The surface this nanobody is designed to cover belongs to the FAD assembly factor SdhE from Sphingobium. It combines stretches of helix with neighboring loops, and mixes charged side chains with greasy ones.

Target sequence: MDQDQRLKRLEFRAWHRGTREADYLMGGFFDAHAPRWGEAEIAWFERLLEEDDVDIMAWAMDMQPVPQAFDGPLMQAMQVLDYVPLPGSPESRKH

Starting nanobody: QVQLQESGGGLVQPGGSLRLSCAASGSTFGIIEMGWYRQAPGKQRELVAAILRKGPTDYADSVKGRFTISRDNAKNTVYLQMNSLKPEDTAVYYCTAFNLLGLVEYWGQGTQVTVSS

In silico complex, binder last:
């Protein structure tokens, strides 16, 4: 599967987690960051999305320690949460 | 439950400065955004400044360049440095805290800021 096909699959998986919170966190992160990804970042996110959403959300929201397997620059970027609709965020204010 | 305690309001002359503080206590785990709203008499509450846990900020256009929001995560405290104050900044300032997506909201009781000659 080439990278373009993998990215399309990742976009679908990230936006269809089954709750609004998980969709905006994982899908929003994908939309904001994936245009700059190469192989390592794509593979990291493919592995992340195999984990349970409860665990992913807890790591991204800094509510549980991040496993060594996912610790790094992408998790740090995910933890910023500036891509999620919040009352004071640019995304909330666009509408 | 989360409690927000504001301090630092008061009376100041035009061109002066004030620093507001807001300490969050209680079950603060899960709060993603803290910030400040203000309400002048006869007007709607409006966003002044917001800050995320990791640092990104947003400001109302009317205060950009004059106000600076900052955050001390170890103390669960947010600050608003207000410089070059104008009479139109006169309002009750409310500290705010929100969880992911803003589904849970916490508001302080407010602190009065009055900018007058």
């Amino acid at each position: 599967m080439d990278q373009d096909q993998r990215l399309k699959r990742l976009e679908f998986r990230a936006w269809h987690r089954g709750t609004r919170e998980a969709d905006y966190l994982m899908g929003g992160f994908f939309d904001a960051h994936a245009p700059r990804w190469g192989e390592a970042e794509i593979a990291w996110f493919e592995r992340l999305l195999e984990e349970d959403d409860v665990d992913i959300m807890a790591w991204a929201m800094d509510m549980q320690p991040v496993p060594q397997a996912f610790d790094g620059p992408l998790m740090q970027a995910m933890q910023v949460l500036d891509y999620v609709p919040l009352p004071g965020s640019p995304e909330s204010r666009k509408h | 439950q989360v409690q927000l305690q504001e301090s630092g309001g008061g009376l100041v002359q035009p061109g002066g400065s004030l620093r507001l503080s807001c300490a969050a206590s209680g079950s603060t785990f899960g709060i993603i955004e803290m910030g400040w709203y203000r309400q002048a008499p006869g007007k709607q509450r409006e966003l002044v400044a917001a800050i995320l846990r990791k640092g990104p900020t947003d400001y109302a256009d009317s205060v950009k360049g004059r106000f600076t929001i900052s955050r001390d995560n170890a103390k669960n405290t947010v600050y608003l440095q207000m410089n070059s104050l104008k009479p139109e900044d006169t309002a009750v300032y409310y500290c705010t805290a929100f969880n992911l997506l803003g589904l849970v909201e916490y508001w302080g009781q407010g602190t009065q800021v009055t900018v007058s000659s």

All structures and binding outcomes here are computer predictions, not measurements. Residues are numbered sequentially along each chain, not by an antibody scheme. Every mutation is in the nanobody, and each variant is built on and compared with the best design so far, the incumbent.

## Variant 1: Glu33Leu

Glu33 in CDR1 has no assignable partner, because the starting design cannot be placed reliably on the target. Changing it to leucine is expected to help, and the variant becomes the incumbent. Leu33 rests against the target's Leu86 and Pro87, a nonpolar stretch of loop that probably suits a hydrocarbon better than a carboxylate.

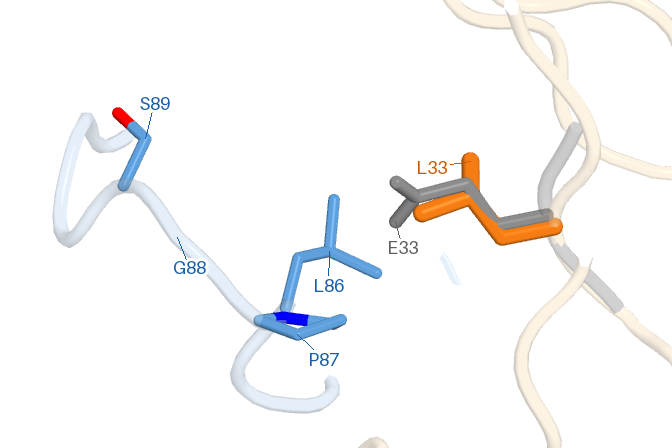
Glu33Leu near target Leu86, Pro87, Gly88 and Ser89, with the old side chain gray, the new one orange and target residues blue. These views use one predicted model apiece and draw its polar contacts as dashes; a bond that most other predictions lack is treated as absent in the text.

## Variant 2: Arg53Leu

Arg53 in CDR2 hydrogen-bonds to the backbone of target Met61. With leucine here, predicted binding is essentially unchanged, so arginine stays. Leu53 leans on the same methionine, apparently trading a polar contact for a nonpolar one of similar worth.

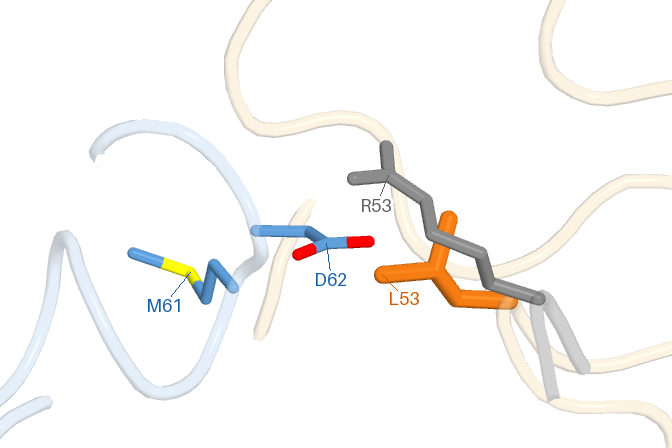
Arg53Leu beside target Met61 and Asp62.

## Variant 3: Leu100Asp

Leu100 in CDR3 touches the target's Glu21 and Val84. Aspartate is expected to hurt badly and is dropped. The complex loses any dependable arrangement, plausibly because the mutation removes hydrophobic contact and brings a negative charge toward Glu21.

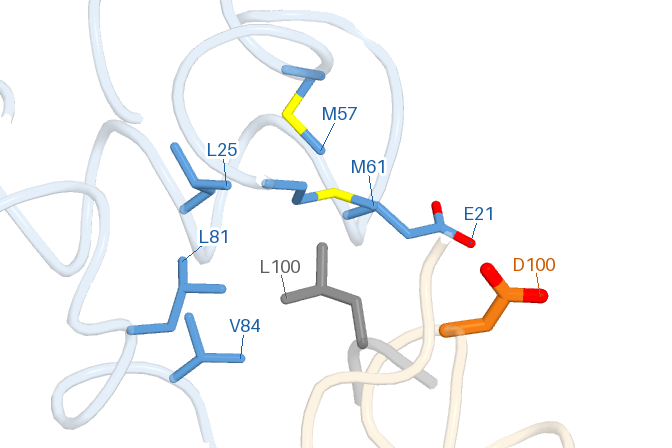
Leu100Asp laid onto the earlier pose, among target Glu21, Leu25, Met57, Met61, Leu81 and Val84.

## Variant 4: Phe98Trp

Phe98 in CDR3 lies against target Pro87. Tryptophan is expected to make little difference, and the incumbent stands. The larger ring still meets Pro87, but the nanobody shifts: its Ile32, Leu52 and Leu100 gain target Val84, Leu81 and Met57, respectively, while its Leu101 leaves target Arg20 and Tyr24. These changes may simply cancel.

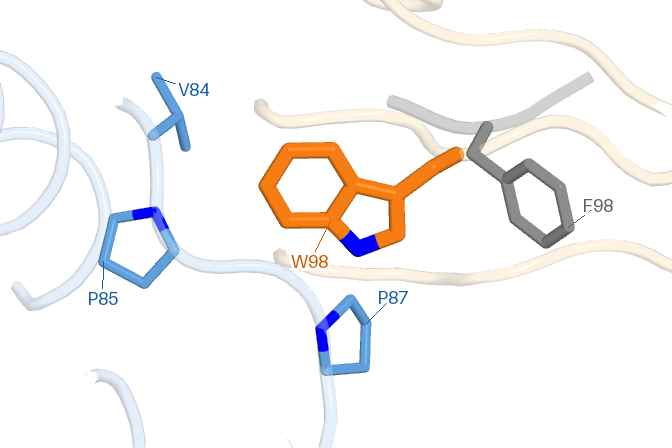
Phe98Trp with target Val84, Pro85 and Pro87.

## Variant 5: Phe98Gly

Here the ring that meets target Pro87 is removed altogether. This is expected to hurt, so Phe98 remains. The placement becomes uncertain, suggesting that an aromatic face against the proline helps seat the nanobody, though glycine may also loosen CDR3.

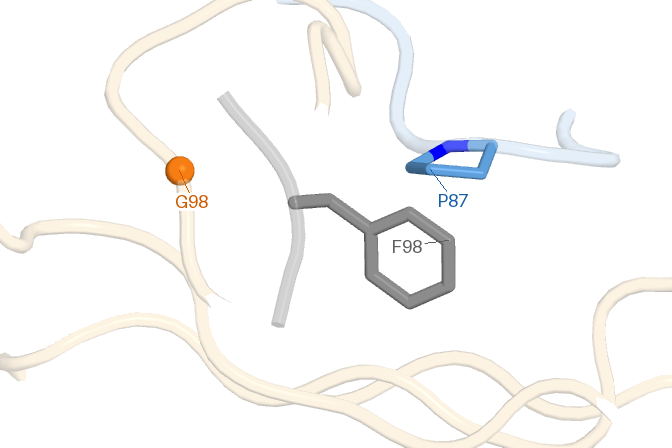
Phe98Gly next to target Pro87.

## Variant 6: Phe29Ser

Phe29 in CDR1 contacts Met63 in a target loop. Serine is expected to help, giving a new incumbent. Ser29 only grazes the methionine, while the nanobody's Leu47 picks up target Gly88. The contacts do not readily explain the gain; perhaps the bulky ring hindered a better fit elsewhere.

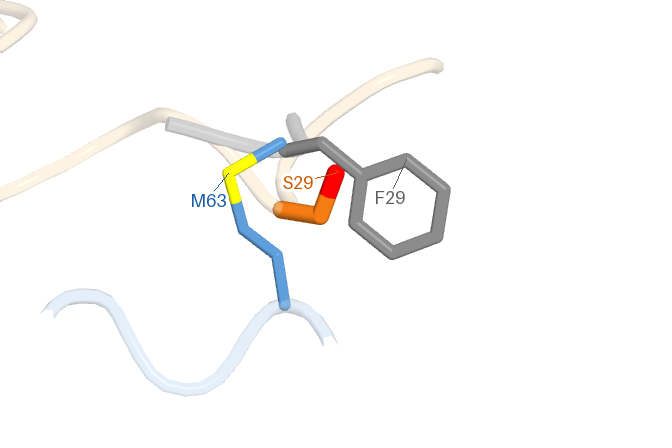
Phe29Ser next to target Met63.

## Variant 7: Leu33His/Arg53Phe/Tyr59Leu

In the incumbent, Leu33 touches target Pro87, Arg53 bonds to the backbone of target Met61, and Tyr59 in CDR2 just brushes target Arg93. The three mutations together are expected to hurt and are set aside.

The nanobody shifts, with His33 contacting target Leu81 and bonding to its backbone, Phe53 against target Asp62, and Leu59 without a lasting partner. Its Leu47 moves from target Gly88 to Pro87, Lys54 loses a salt bridge to target Asp62, and Pro56 leaves target Val80. Those losses may outweigh the new hydrogen bond, but no single mutation can be blamed.

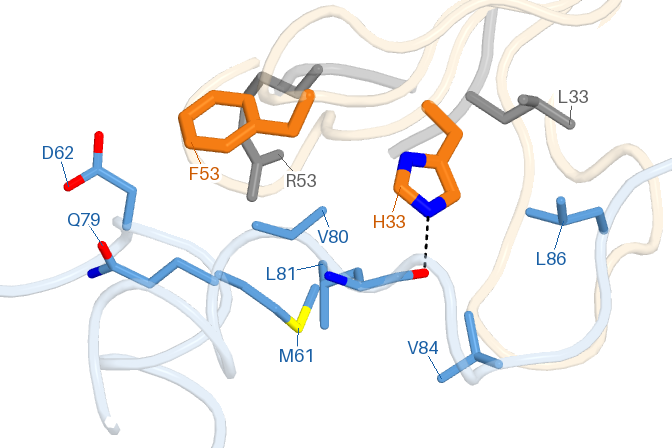
Leu33His and Arg53Phe amid target Met61, Asp62, Gln79, Val80, Leu81, Val84 and Leu86.

## Variant 8: Leu100Trp

Leu100 now sits among the target's Glu21, Met61 and Val84. Tryptophan is expected to hurt severely, and leucine is retained. No trustworthy complex emerges, so the double ring is probably too large or the wrong shape for this site.

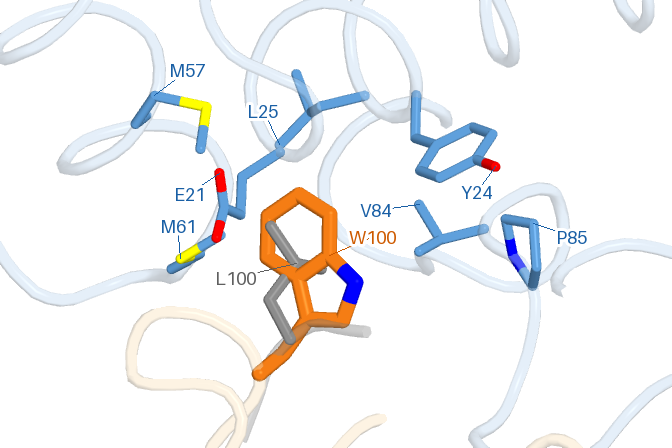
Leu100Trp among target Glu21, Tyr24, Leu25, Met57, Met61, Val84 and Pro85.

## Variant 9: Phe98Tyr

This mutation adds a hydroxyl to the ring lying on target Pro87. It is expected to help greatly, and the variant takes over as incumbent.

Tyr98 spans both Leu86 and Pro87 of the target. The nanobody's Leu100 exchanges target Glu21 for Met57, Leu101 exchanges target Arg20 for Met61 and Met63, and Leu47 leaves target Gly88. No hydrogen bond from the hydroxyl is evident, so the benefit may come from CDR3 settling its leucines onto methionines in place of charged residues.

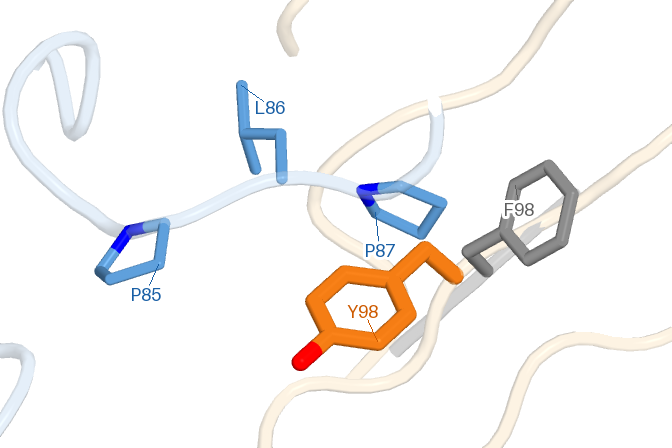
Phe98Tyr beside target Pro85, Leu86 and Pro87.

## Variant 10: Ile32Thr/Arg53Glu/Glu105Asp

Ile32 in CDR1 contacts target Leu81 and Val84, Arg53 holds the backbone of target Met61, and Glu105 in CDR3 rests on target Pro87. The combination is expected to hurt a great deal and is discarded. The binding mode is no longer well defined. A more polar residue at 32, an acid near target Asp62 and a shorter reach at 105 could each contribute.

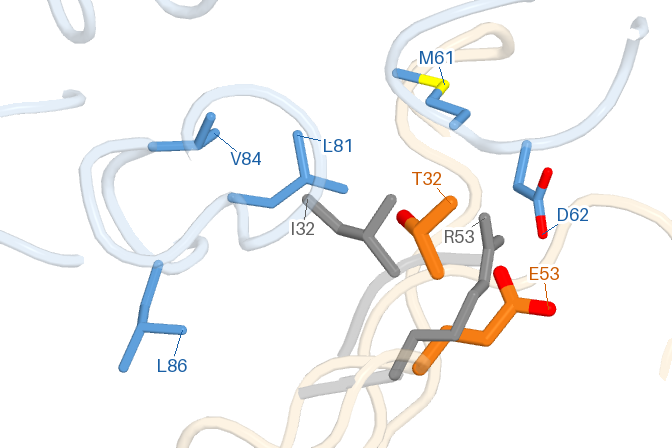
Ile32Thr and Arg53Glu with target Met61, Asp62, Leu81, Val84 and Leu86.

## Variant 11: Pro56Glu

Pro56 in CDR2 nestles against target Val80. Glutamate here is expected to hurt badly, so proline stays. The new carboxylate lands close to target Asp82. Repulsion is the likely cause, perhaps compounded by losing proline's nonpolar contact and backbone rigidity.

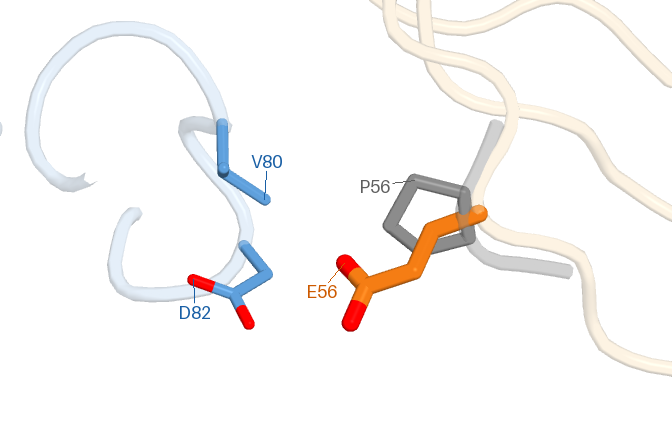
Pro56Glu near target Val80 and Asp82.

## Variant 12: Arg53Leu/Leu100Phe/Gly102Ser

Arg53 bonds to the backbone of target Met61, Leu100 touches target Met57 and Met61, and the backbone of Gly102 in CDR3 hydrogen-bonds to target Glu21. Together the mutations are expected to help, and all three carry forward.

Leu53 lies on target Met61, and Phe100 reaches across target Glu21, Tyr24, Leu25, Met57, Met61 and Val84. Ser102 makes no persistent contact. The nanobody's Ile32 gains target Met61, while Lys54 leaves target Val80 and Leu103 leaves target Glu21 and Tyr24. Better burial around Met61 is a possible explanation, but this variant cannot apportion the credit.

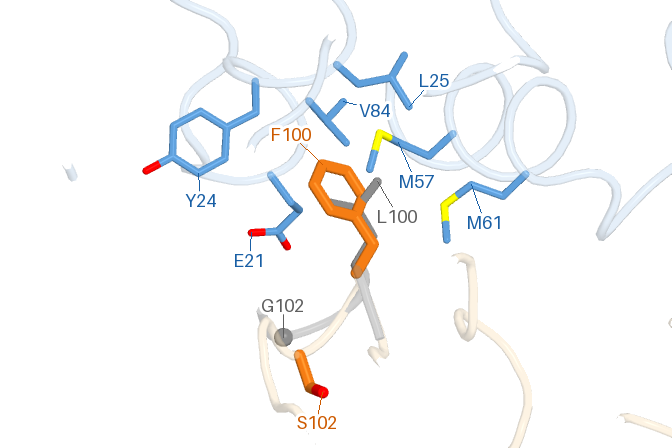
Leu100Phe and Gly102Ser with target Glu21, Tyr24, Leu25, Met57, Met61 and Val84.

## Variant 13: Leu33Ala

Leu33 currently contacts target Leu86. Trimming it to alanine is expected to hurt, and the incumbent holds. Ala33 still reaches Leu86, and the nanobody's Lys54 regains target Val80, but a methyl group presumably buries less of the loop than leucine does.

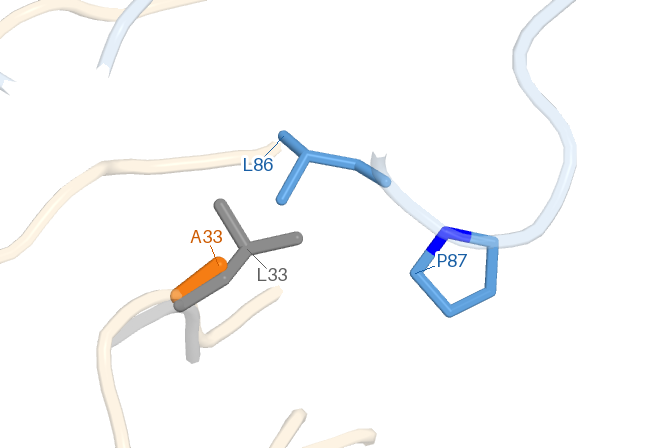
Leu33Ala beside target Leu86 and Pro87.

## Variant 14: Tyr98Arg/Leu101Val/Leu103Pro

Within CDR3, Tyr98 covers target Leu86 and Pro87, Leu101 meets target Met61 and Met63, and Leu103 touches target Arg20. This set is expected to hurt severely and is not kept. No reliable docking remains. Exchanging a ring for a charge, shortening a hydrophobic side chain and constraining the backbone are all plausible causes, and they cannot be separated here.

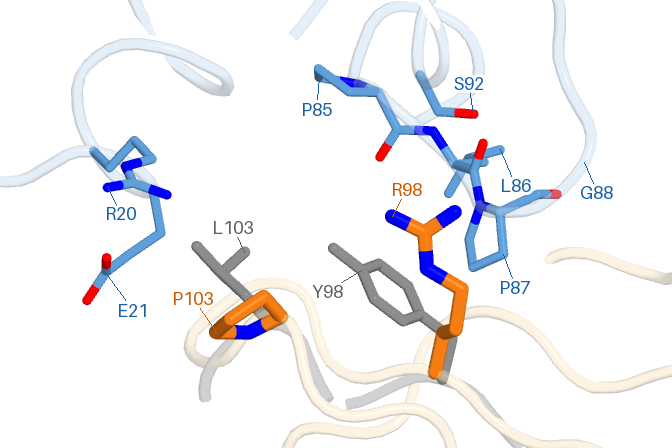
Tyr98Arg and Leu103Pro laid onto the earlier pose, with target Arg20, Glu21, Pro85, Leu86, Pro87, Gly88 and Ser92.

## Variant 15: Phe100Leu

Phe100 contacts target Glu21, Tyr24, Leu25, Met57, Met61 and Val84. Returning to leucine leaves predicted binding about where it was, so phenylalanine stays. Leu100 gives up target Tyr24 and Leu25, but the nanobody's Leu103 recovers target Glu21 and Tyr24, which may compensate. The ring alone therefore seems not to explain the gain in variant 12.

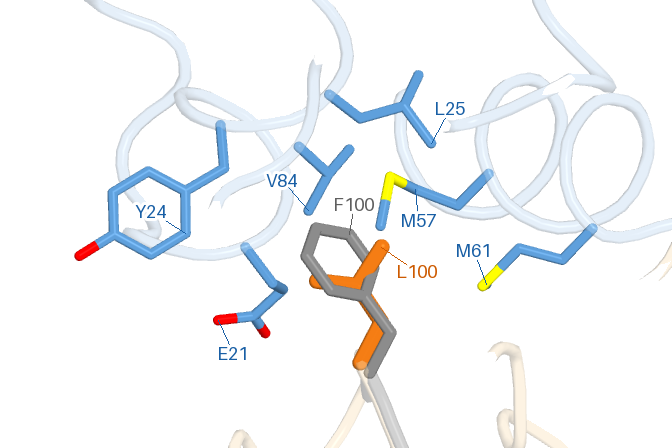
Phe100Leu among target Glu21, Tyr24, Leu25, Met57, Met61 and Val84.

## Variant 16: Leu53Ile/Phe100Leu/Val104Lys

Leu53 rests on target Met61, Phe100 occupies the patch between target Glu21 and Val84, and Val104 in CDR3 has no consistent partner. The trio is expected to hurt greatly and is dropped.

Ile53 contacts target Leu81 instead of Met61, Leu100 keeps the patch apart from Tyr24, and Lys104 finds no stable contact. The nanobody's Ile32 swaps target Leu86 for Val84, and Leu103 regains target Glu21 and Tyr24. Since Phe100Leu alone is neutral, suspicion falls on Ile53, Lys104 or the combination, though the contacts hardly account for so large a loss.

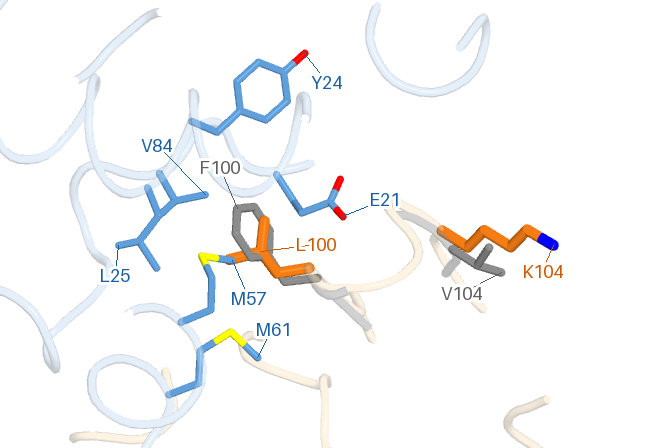
Phe100Leu and Val104Lys with target Glu21, Tyr24, Leu25, Met57, Met61 and Val84.

## What this surface wants

The best design is variant 12, which carries Phe29Ser/Glu33Leu/Arg53Leu/Phe98Tyr/Leu100Phe/Gly102Ser. It is expected to bind far better than the start, and its interface is modelled with confidence.

Final nanobody: QVQLQESGGGLVQPGGSLRLSCAASGSTSGIILMGWYRQAPGKQRELVAAILLKGPTDYADSVKGRFTISRDNAKNTVYLQMNSLKPEDTAVYYCTAYNFLSLVEYWGQGTQVTVSS

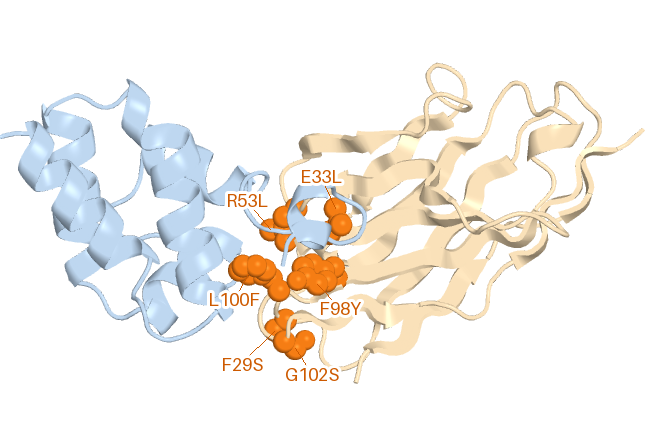
The whole final complex, with the target pale blue, the nanobody pale orange and side chains that differ from the start as orange spheres.

The predictions favor well-sized hydrophobic side chains on two neighboring patches. The target's Leu86 and Pro87 are best served by leucine at nanobody position 33 and tyrosine at 98, with Glu105 alongside. The patch around target Met57 and Met61 takes leucine or phenylalanine at 100. Nanobody Ile32, Leu52, Leu101 and Leu103 extend the contact to target Leu81, Met63 and Arg20, though none is mutated alone.

In CDR2, the predictions accept arginine or leucine at 53 and favor proline at 56 against target Val80, while Lys54 pairs with target Asp62. In CDR1, serine is preferred to phenylalanine at 29. They argue against acids at 33, 56 and 100, against tryptophan at 100, and against shrinking 33 to alanine or 98 to glycine.